# A nanobody against a Deinococcus phospholipase

The surface this nanobody covers has two neighboring parts. In one, a short loop of serine, alanine and proline leads into a helix bearing a tryptophan. In the other, an alanine-rich helix ends in a cluster of aromatic side chains. Both belong to a phospholipase from Deinococcus, whose sequence here may be just one domain.

Target: MNLKMILPAALLTLTLAACSSTQVPGADIQSGISAEDQALLQELEANQPEVAQSFREALKQSAEADGQIAIEPQNALMVSIALGSMSNYNSYYSRRGSYPQFNWGRDGCSAPGWVSTIFGDANSRFRNACNQHDFGYRNYRKFGMANEWNRLKIDSKFYSNMLSICSSNYAWYNPLRYACNKSAEAYHAAVRAAGWYHYY

Starting nanobody: QVQLVESGGGLVQSGDSLRLSCTASGRIDSIISMGWYRQAPGKRRELVADIFSRSLTIYADSVKGRFTISRDNTKDTVYLQMNSLKPEDTAVYYCNAWDFRDKEDYWGKGTQVTVSS

Predicted starting complex, target first:
Amino acid sequence: MNLKMILPAALLTLTLAACSSTQVPGADIQSGISAEDQALLQELEANQPEVAQSFREALKQSAEADGQIAIEPQNALMVSIALGSMSNYNSYYSRRGSYPQFNWGRDGCSAPGWVSTIFGDANSRFRNACNQHDFGYRNYRKFGMANEWNRLKIDSKFYSNMLSICSSNYAWYNPLRYACNKSAEAYHAAVRAAGWYHYY
Amino acid sequence: QVQLVESGGGLVQSGDSLRLSCTASGRIDSIISMGWYRQAPGKRRELVADIFSRSLTIYADSVKGRFTISRDNTKDTVYLQMNSLKPEDTAVYYCNAWDFRDKEDYWGKGTQVTVSS
């Protein structure tokens, strides 16, 4: 009973991934764009093209502004935690005692209480995304990389993460996914409009 | 340092309409939620309607289809259009704003709405 699901899925996944030539690793990161930045850009291009355009400009401008400090090993690690997967952030958070150079403070999600009541426990649902977003804001500031281009990158990752949480919790035909996506849009709009009060 | 001023309350008969307005002033550039709560005698203050991030509107079940919230961002003013009023809508209506910067609620002084049979 269990053998049918393992063999077909594994073979199809490996064959398709191995045959994809659109993923040339070196070409996407040779101008100082991290693997995390490139992965986020690709996700945004597929799902949120207007945000993707803004993010692409931010990549260009932040690379010019950050220059040498962005490629230092500690800064590259910080960026990989802030803009990488939520699971990667969680892994480093669980080992945060080994990384005292980073600011691990976090406030969770910031919204009026009724938002959680109406959309279910939205603060709990998006907590992982909010925690990683807090890490990005705090550490970009700590490492002297706080500017509007980097803030846009951090906020874009936040939005992408919340949309991923919605799609993981609700199938595409479930009306709760639409409500979840609308709440993610609202949280993203809030940090775009007013997050700079906390970032700088 | 946000001030909220309500207007438009009054005494009306069942079935009538009223329009409440609330204007925000002070340090309002980080206000991302504005709305209305009400408190009837002997009851706790309850949410009536709210606009979050200028795009997301919500309503209490008891007012859906009868009340409409709107916001004029050029005047920092939120409105509550209350149609088909019932005696059960009698309450003091409070304007509320939530500030993203301070993570705090601000309240107006309230305006009385009384709906007679």

All the structures and outcomes here are model predictions, not laboratory measurements. Each variant is compared with the parent, the best design up to that point. Numbering runs sequentially along each chain, with no antibody scheme. Every residue mentioned up to 103 is the nanobody's, and every one from 107 onward is the target's.

## The three CDRs and the two target patches

The first variant changes Ser30 to Gly and Ser33 to Asn in CDR1. Ser30 rests on the target's Tyr197, while Ser33 only grazes Pro112 and Trp114. It ranks worse, with no reliable pose. Glycine may loosen the loop or asparagine may crowd the target, but the effects cannot be separated.

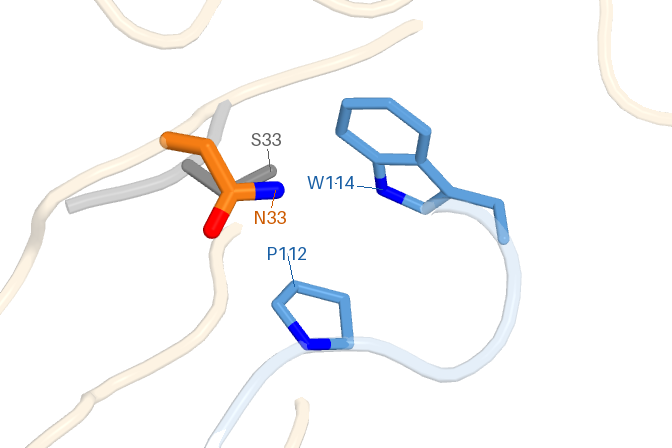
Ser33 to Asn near the target's Pro112 and Trp114, laid onto the parent's pose, with the old side chain gray, the new one orange and target residues blue. Each close-up shows one of several predicted models, with close polar atoms joined by dashes; the description keeps to bonds found in a majority of the models.

Next come Asp50 to Tyr in CDR2 and Trp98 to Ile in CDR3. Asp50 packs against and hydrogen-bonds to the target's Trp114, and Trp98 covers the loop of Ser110, Ala111 and Pro112. The pair ranks worse. Its placement is uncertain, perhaps because isoleucine cannot cover the loop as a broad indole ring does, or because tyrosine needs too much room.

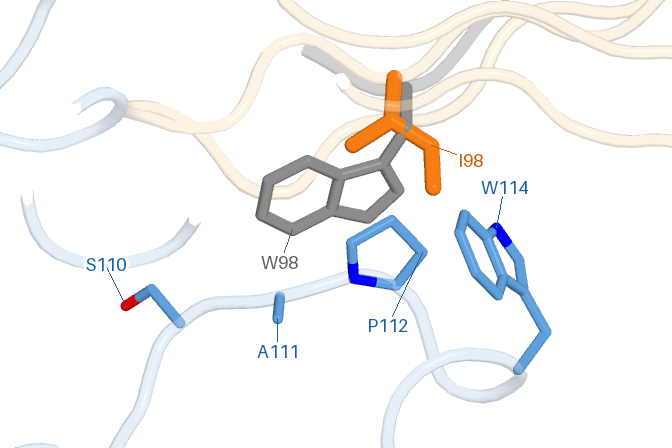
Trp98 to Ile on the parent's pose, with the target's Ser110, Ala111, Pro112 and Trp114.

Ser30 to Ile is paired with Phe100 to Gln. Ser30 touches Tyr197, and CDR3's Phe100 lies across the target's Ala190, Val191, Ala194, Gly195 and His198. The ranking is about unchanged, so the parent stays. In a shifted pose, Ile30 has no lasting contact, while Gln100 keeps Ala194 and a backbone hydrogen bond to His198. New contacts, including a hydrogen bond from the nanobody's Tyr37 to the backbone of Trp114, may offset the lost packing.

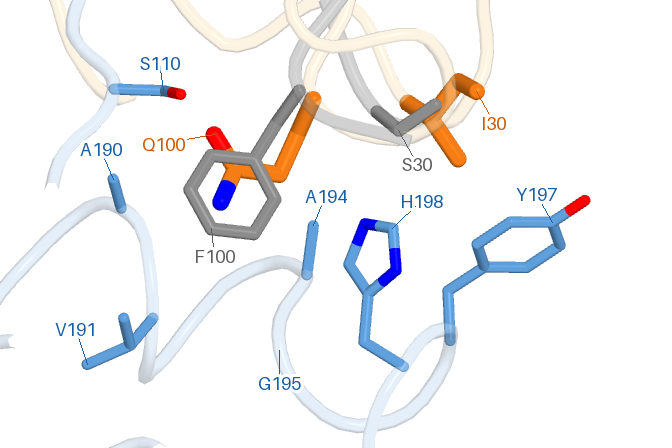
Phe100 to Gln and Ser30 to Ile, with target residues including Ala190, Ala194, Tyr197 and His198.

Another variant takes Asp29 to Ile and Ser30 to Arg. Both old residues lean on the target's Tyr197, and Asp29 also hydrogen-bonds to it. This one ranks worse and finds no dependable pose. Losing that bond while adding bulk may unsettle CDR1.

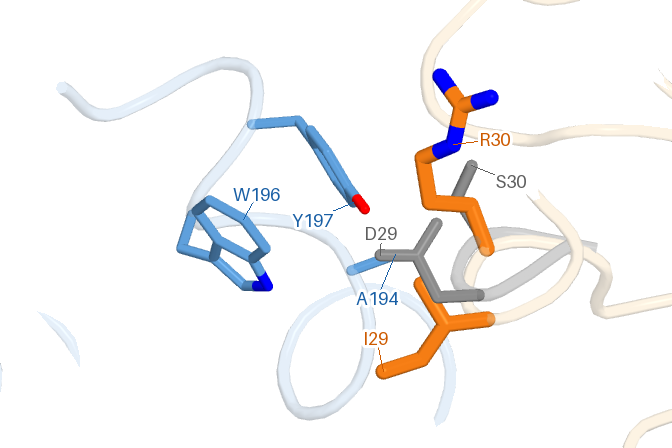
Ser30 to Arg and Asp29 to Ile on the parent's pose, near the target's Ala194, Trp196 and Tyr197.

Ile58 to Val removes one carbon from a CDR2 side chain that packs on the target's Trp114 and Ile118. It ranks better and becomes the parent. Valine touches the same residues, so the contacts do not explain the gain, though a shorter hydrophobic side chain may fit more easily.

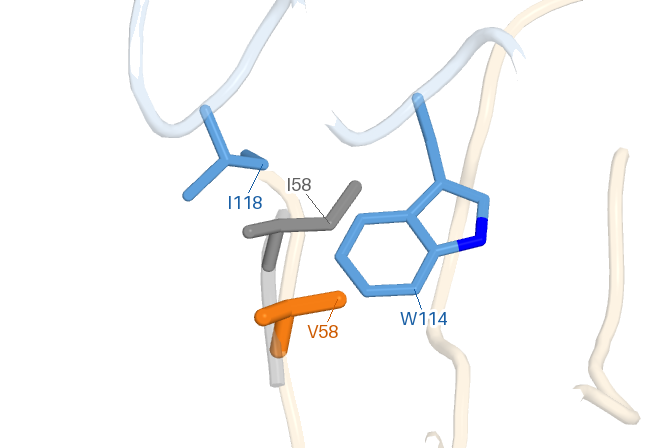
Ile58 to Val beside the target's Trp114 and Ile118.

## CDR1 beside Tyr197

Asp29 to Gly and Ser30 to Gly remove both side chains that rest on the target's Tyr197. The result ranks worse, without a trustworthy pose. Adjacent glycines offer little to pack with and probably make the loop more flexible.

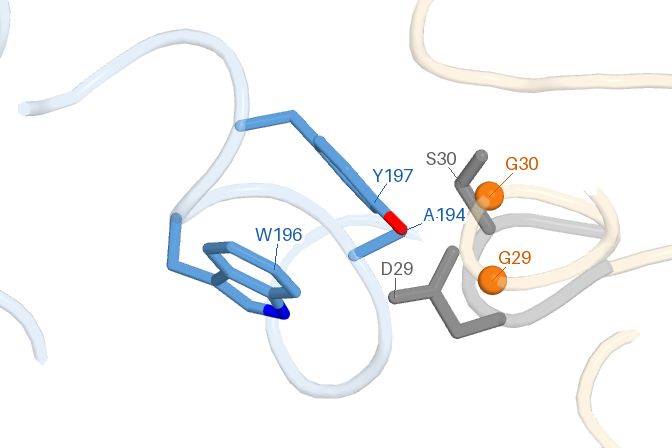
Asp29 to Gly and Ser30 to Gly near the target's Ala194, Trp196 and Tyr197.

Asp29 to Phe, by itself, replaces the hydrogen-bonding partner of Tyr197 with an aromatic ring. It ranks worse. Phe29 only brushes the tyrosine, so in this parent it seems to give up a polar contact for little packing in return.

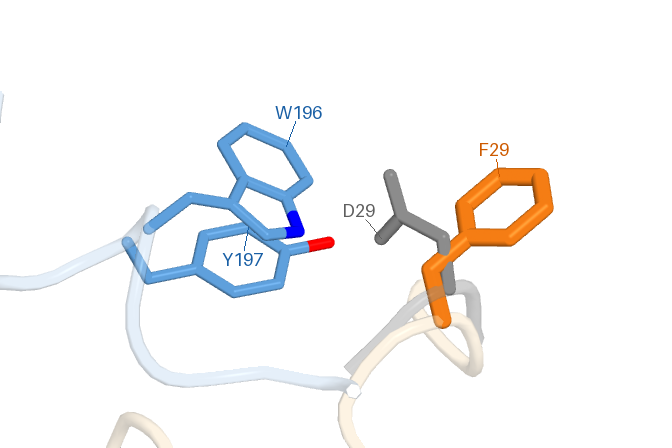
Asp29 to Phe beside the target's Trp196 and Tyr197.

## CDR2 and its neighbors between the helices

Phe52 to Ile arrives with Lys103 to Gln. Phe52 bridges the target's Pro112, Trp114 and Ala186, and CDR3's Lys103 lies against Ser110. Together they rank worse. The pose moves, with Ile52 reaching Ala189 but losing Pro112, while Gln103 hydrogen-bonds to Ser110. A side chain branched close to the backbone may span this gap poorly, although neither mutation is tested alone.

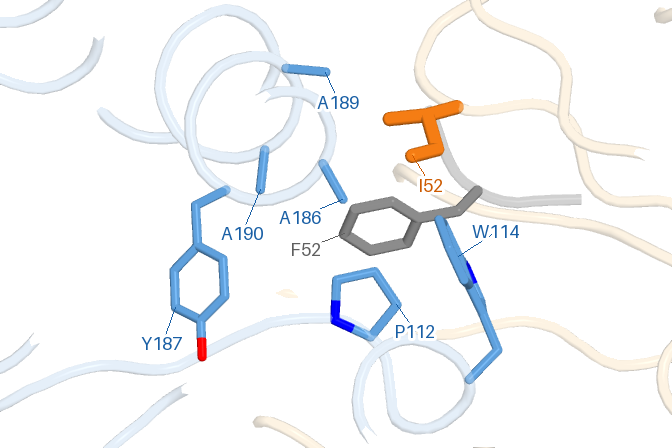
Phe52 to Ile, with target residues including Pro112, Trp114, Ala186 and Ala189.

A triple variant combines Asp29 to Glu, Ser33 to Phe and Val58 to Thr. Asp29 bonds to the target's Tyr197, Ser33 skims Pro112 and Trp114, and Val58 packs on Trp114 and Ile118. It ranks far worse, and no convincing complex emerges. A ring at 33 could crowd the interface and a hydroxyl at 58 could disturb a hydrophobic contact, but the cause is unresolved.

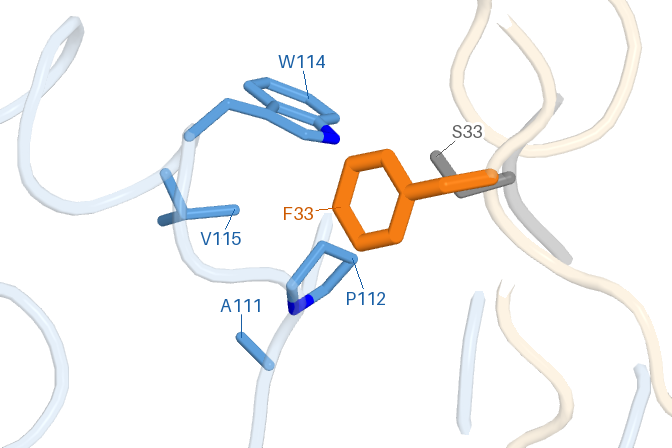
Ser33 to Phe on the parent's pose, with the target's Ala111, Pro112, Trp114 and Val115.

Ile28 to Thr and Phe52 to Met change a CDR1 residue with no stable target contact and the ring that touches Pro112, Trp114 and Ala186. The variant ranks better, and both mutations are kept. Met52 retains those partners and adds Ala190, while Thr28 still makes no steady contact. Flexible methionine may mold itself to the small alanines, though an indirect contribution from Thr28 remains possible.

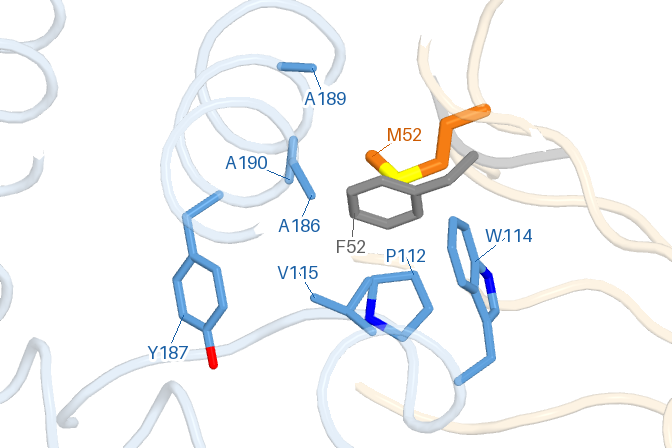
Phe52 to Met, with target residues including Pro112, Trp114, Ala186 and Ala190.

Ser55 to Gly alters a CDR2 residue that hydrogen-bonds to the target's Glu185 and, through its backbone, to Lys182. This ranks better and carries forward. Gly55 has no lasting contact and Met52 slips off Pro112, but the nanobody's Arg54 now packs on Arg192 and Ala193, and Tyr37 packs on Trp114. Glycine permits backbone angles that serine disfavors, which may let the loop seat its other residues more comfortably.

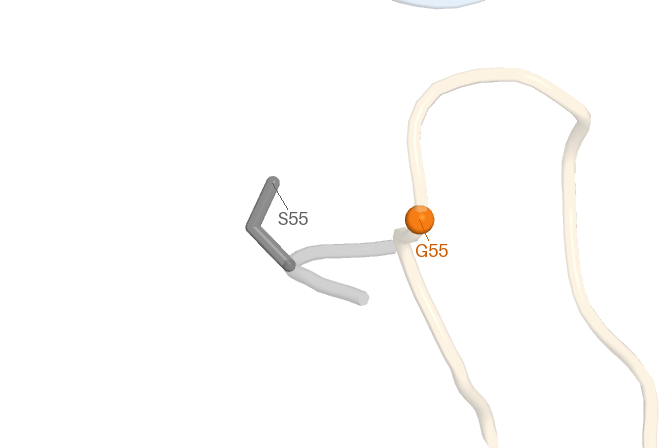
Ser55 to Gly, with the old nanobody laid onto the new pose and no target residue near enough to draw.

## Around Trp114 and the adjoining loop

In CDR3, Trp98 to Val accompanies Arg101 to Phe. Trp98 covers the target's Ser110 to Pro112 and hydrogen-bonds to the backbone of Ala111, while Arg101 lies on Tyr197. The ranking is far worse, and the pose is unreliable. Valine has neither the indole's area nor its hydrogen-bond donor, a plausible cause, though Phe101 may contribute.

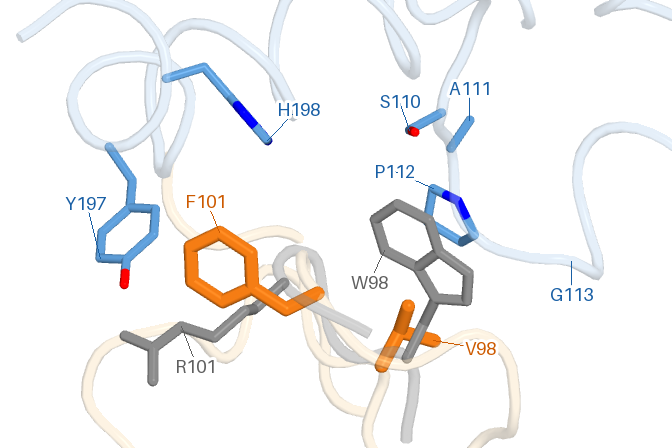
Trp98 to Val and Arg101 to Phe, with target residues including Ala111, Pro112 and Tyr197.

The next variant joins Asp29 to Phe, Ser30 to Gly and Asp50 to Glu. In the current parent, neither Asp29 nor Ser30 holds a steady contact, while Asp50 packs on and hydrogen-bonds to the target's Trp114. It ranks better, and all three enter the parent. Phe29 packs on Trp196, Gly30 makes no lasting contact, and Glu50 touches Trp114 without the hydrogen bond.

Phe29 fared worse earlier, so its setting appears to matter. This time there is no bond to Tyr197 to lose, and the neighboring glycine may help the ring reach Trp196. No single mutation can be given the credit.

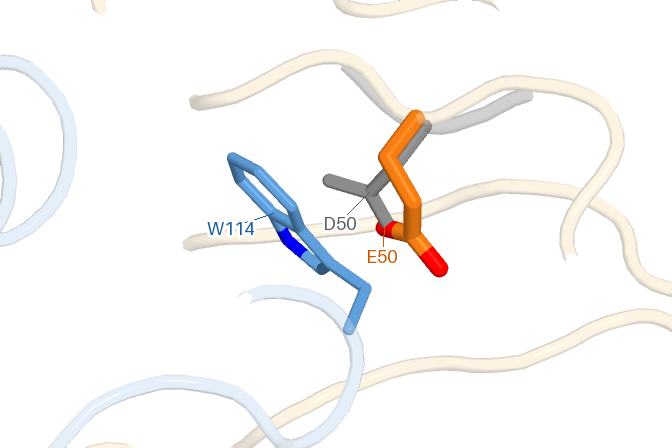
Asp50 to Glu beside the target's Trp114.

Glu50 to Lys reverses the charge of a side chain packed against the target's Trp114. On its own, it ranks far worse, leaving no credible pose. A long, positively charged side chain apparently suits this spot poorly, whether through charge or shape.

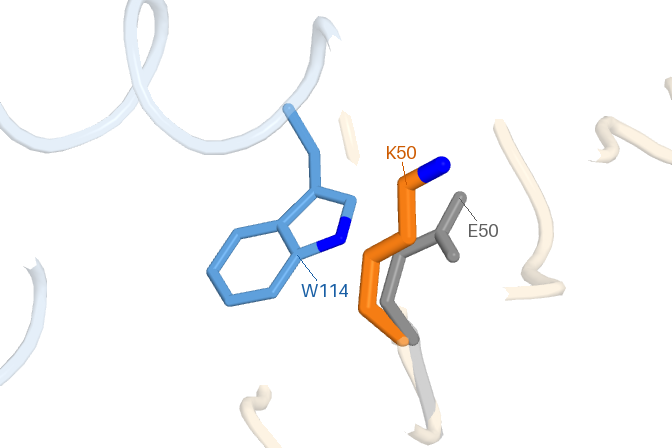
Glu50 to Lys on the parent's pose, beside the target's Trp114.

Glu50 to Asp and Gly55 to Ser restore starting residues, alongside Trp98 to Tyr. Glu50 touches the target's Trp114, Gly55 has no steady partner, and Trp98 covers the Ser110 loop and bonds to Ala111. The combination ranks far worse. Asp50 regains its hydrogen bond, but Tyr98 loses both Ser110 and the bond to Ala111. Ser55 makes no stable contact, and Arg54 leaves Arg192 and Ala193. Reduced loop coverage and a less pliable CDR2 could both be responsible.

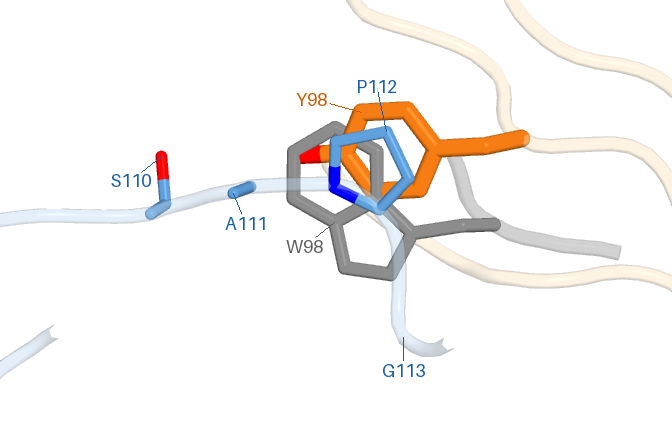
Trp98 to Tyr, with the target's Ser110, Ala111, Pro112 and Gly113.

Phe29 to Asn and Glu50 to Asp change the residues resting on the target's Trp196 and Trp114, respectively. This variant ranks worse. Asn29 scarcely reaches Tyr197, while Asp50 again hydrogen-bonds to Trp114. That bond seems insufficient to offset the other changes, including the lost aromatic packing on Trp196.

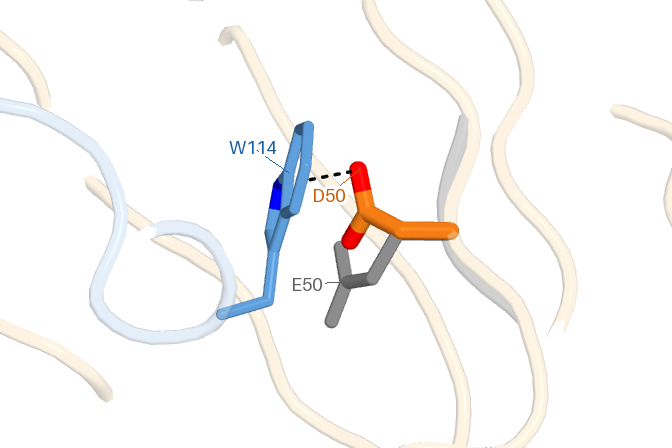
Glu50 to Asp next to the target's Trp114.

Glu50 to His is combined with Lys103 to Gln. Glu50 packs on the target's Trp114, and Lys103 on Ser110. The pair ranks better and is retained. His50 keeps the Trp114 contact and Gln103 adds a hydrogen bond to Ser110. Met52 also regains Pro112 and the nanobody's Leu56 reaches Trp114, while Tyr37 lets go of it. A compact, mostly neutral ring may suit the tryptophan, but the gain belongs to the pair. Gln103 made the same bond earlier in a variant that ranked worse.

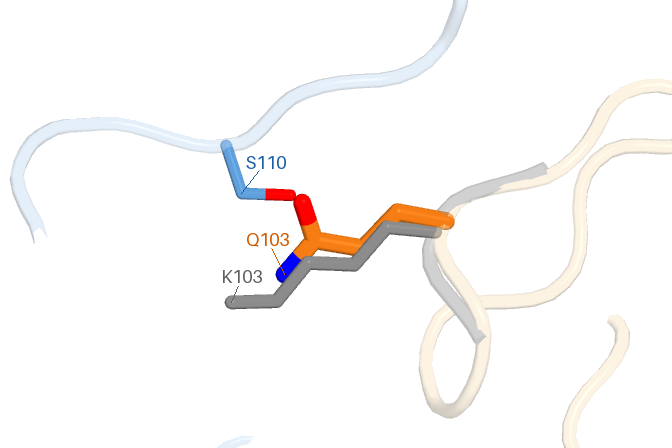
Lys103 to Gln beside the target's Ser110.

## What this surface wants

That last variant is the best overall. It ranks far better than the start and has a confidently predicted interface. It carries Thr28, Phe29, Gly30, His50, Met52, Gly55, Val58 and Gln103.

Final nanobody: QVQLVESGGGLVQSGDSLRLSCTASGRTFGIISMGWYRQAPGKRRELVAHIMSRGLTVYADSVKGRFTISRDNTKDTVYLQMNSLKPEDTAVYYCNAWDFRDQEDYWGKGTQVTVSS

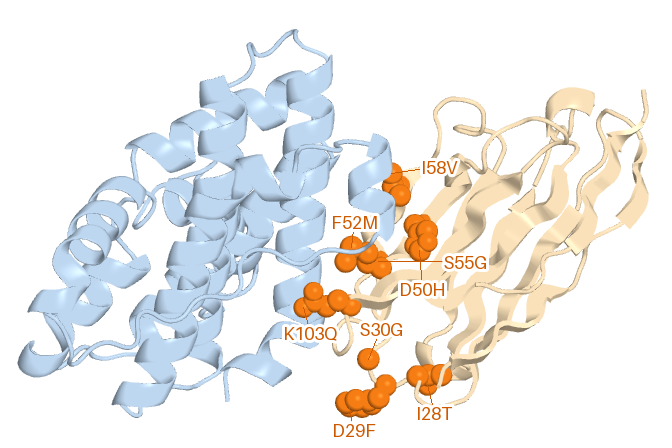
The final complex, with the target pale blue, the nanobody pale orange and side chains that differ from the start as orange spheres.

The predictions favor enclosing the target's Trp114, here with the nanobody's Ser33, Leu47, His50, Met52, Leu56 and Val58. Position 58 suits a small hydrophobic side chain, and 52 appears to suit a flexible one that reaches the helix alanines. Histidine or glutamate at 50 appears in improved designs, and glycine at 55 is favored even at the cost of hydrogen bonds.

Over the target's Ser110 to Pro112 loop, the predictions favor keeping Trp98, with Gln103 as a polar partner for Ser110. Along the alanine-rich helix, Ile32, Arg54 and Phe100 supply packing, though a variant with Gln100 holds its rank. At the aromatic end, Arg101 rests on Tyr197, and Phe29 reaches Trp196 in designs that also carry Gly30.

The clearest thing to avoid is lysine at 50. The predictions also argue against replacing Trp98, enlarging Ser33 or placing glycines at both 29 and 30, although each of those substitutions is seen only in combination with another.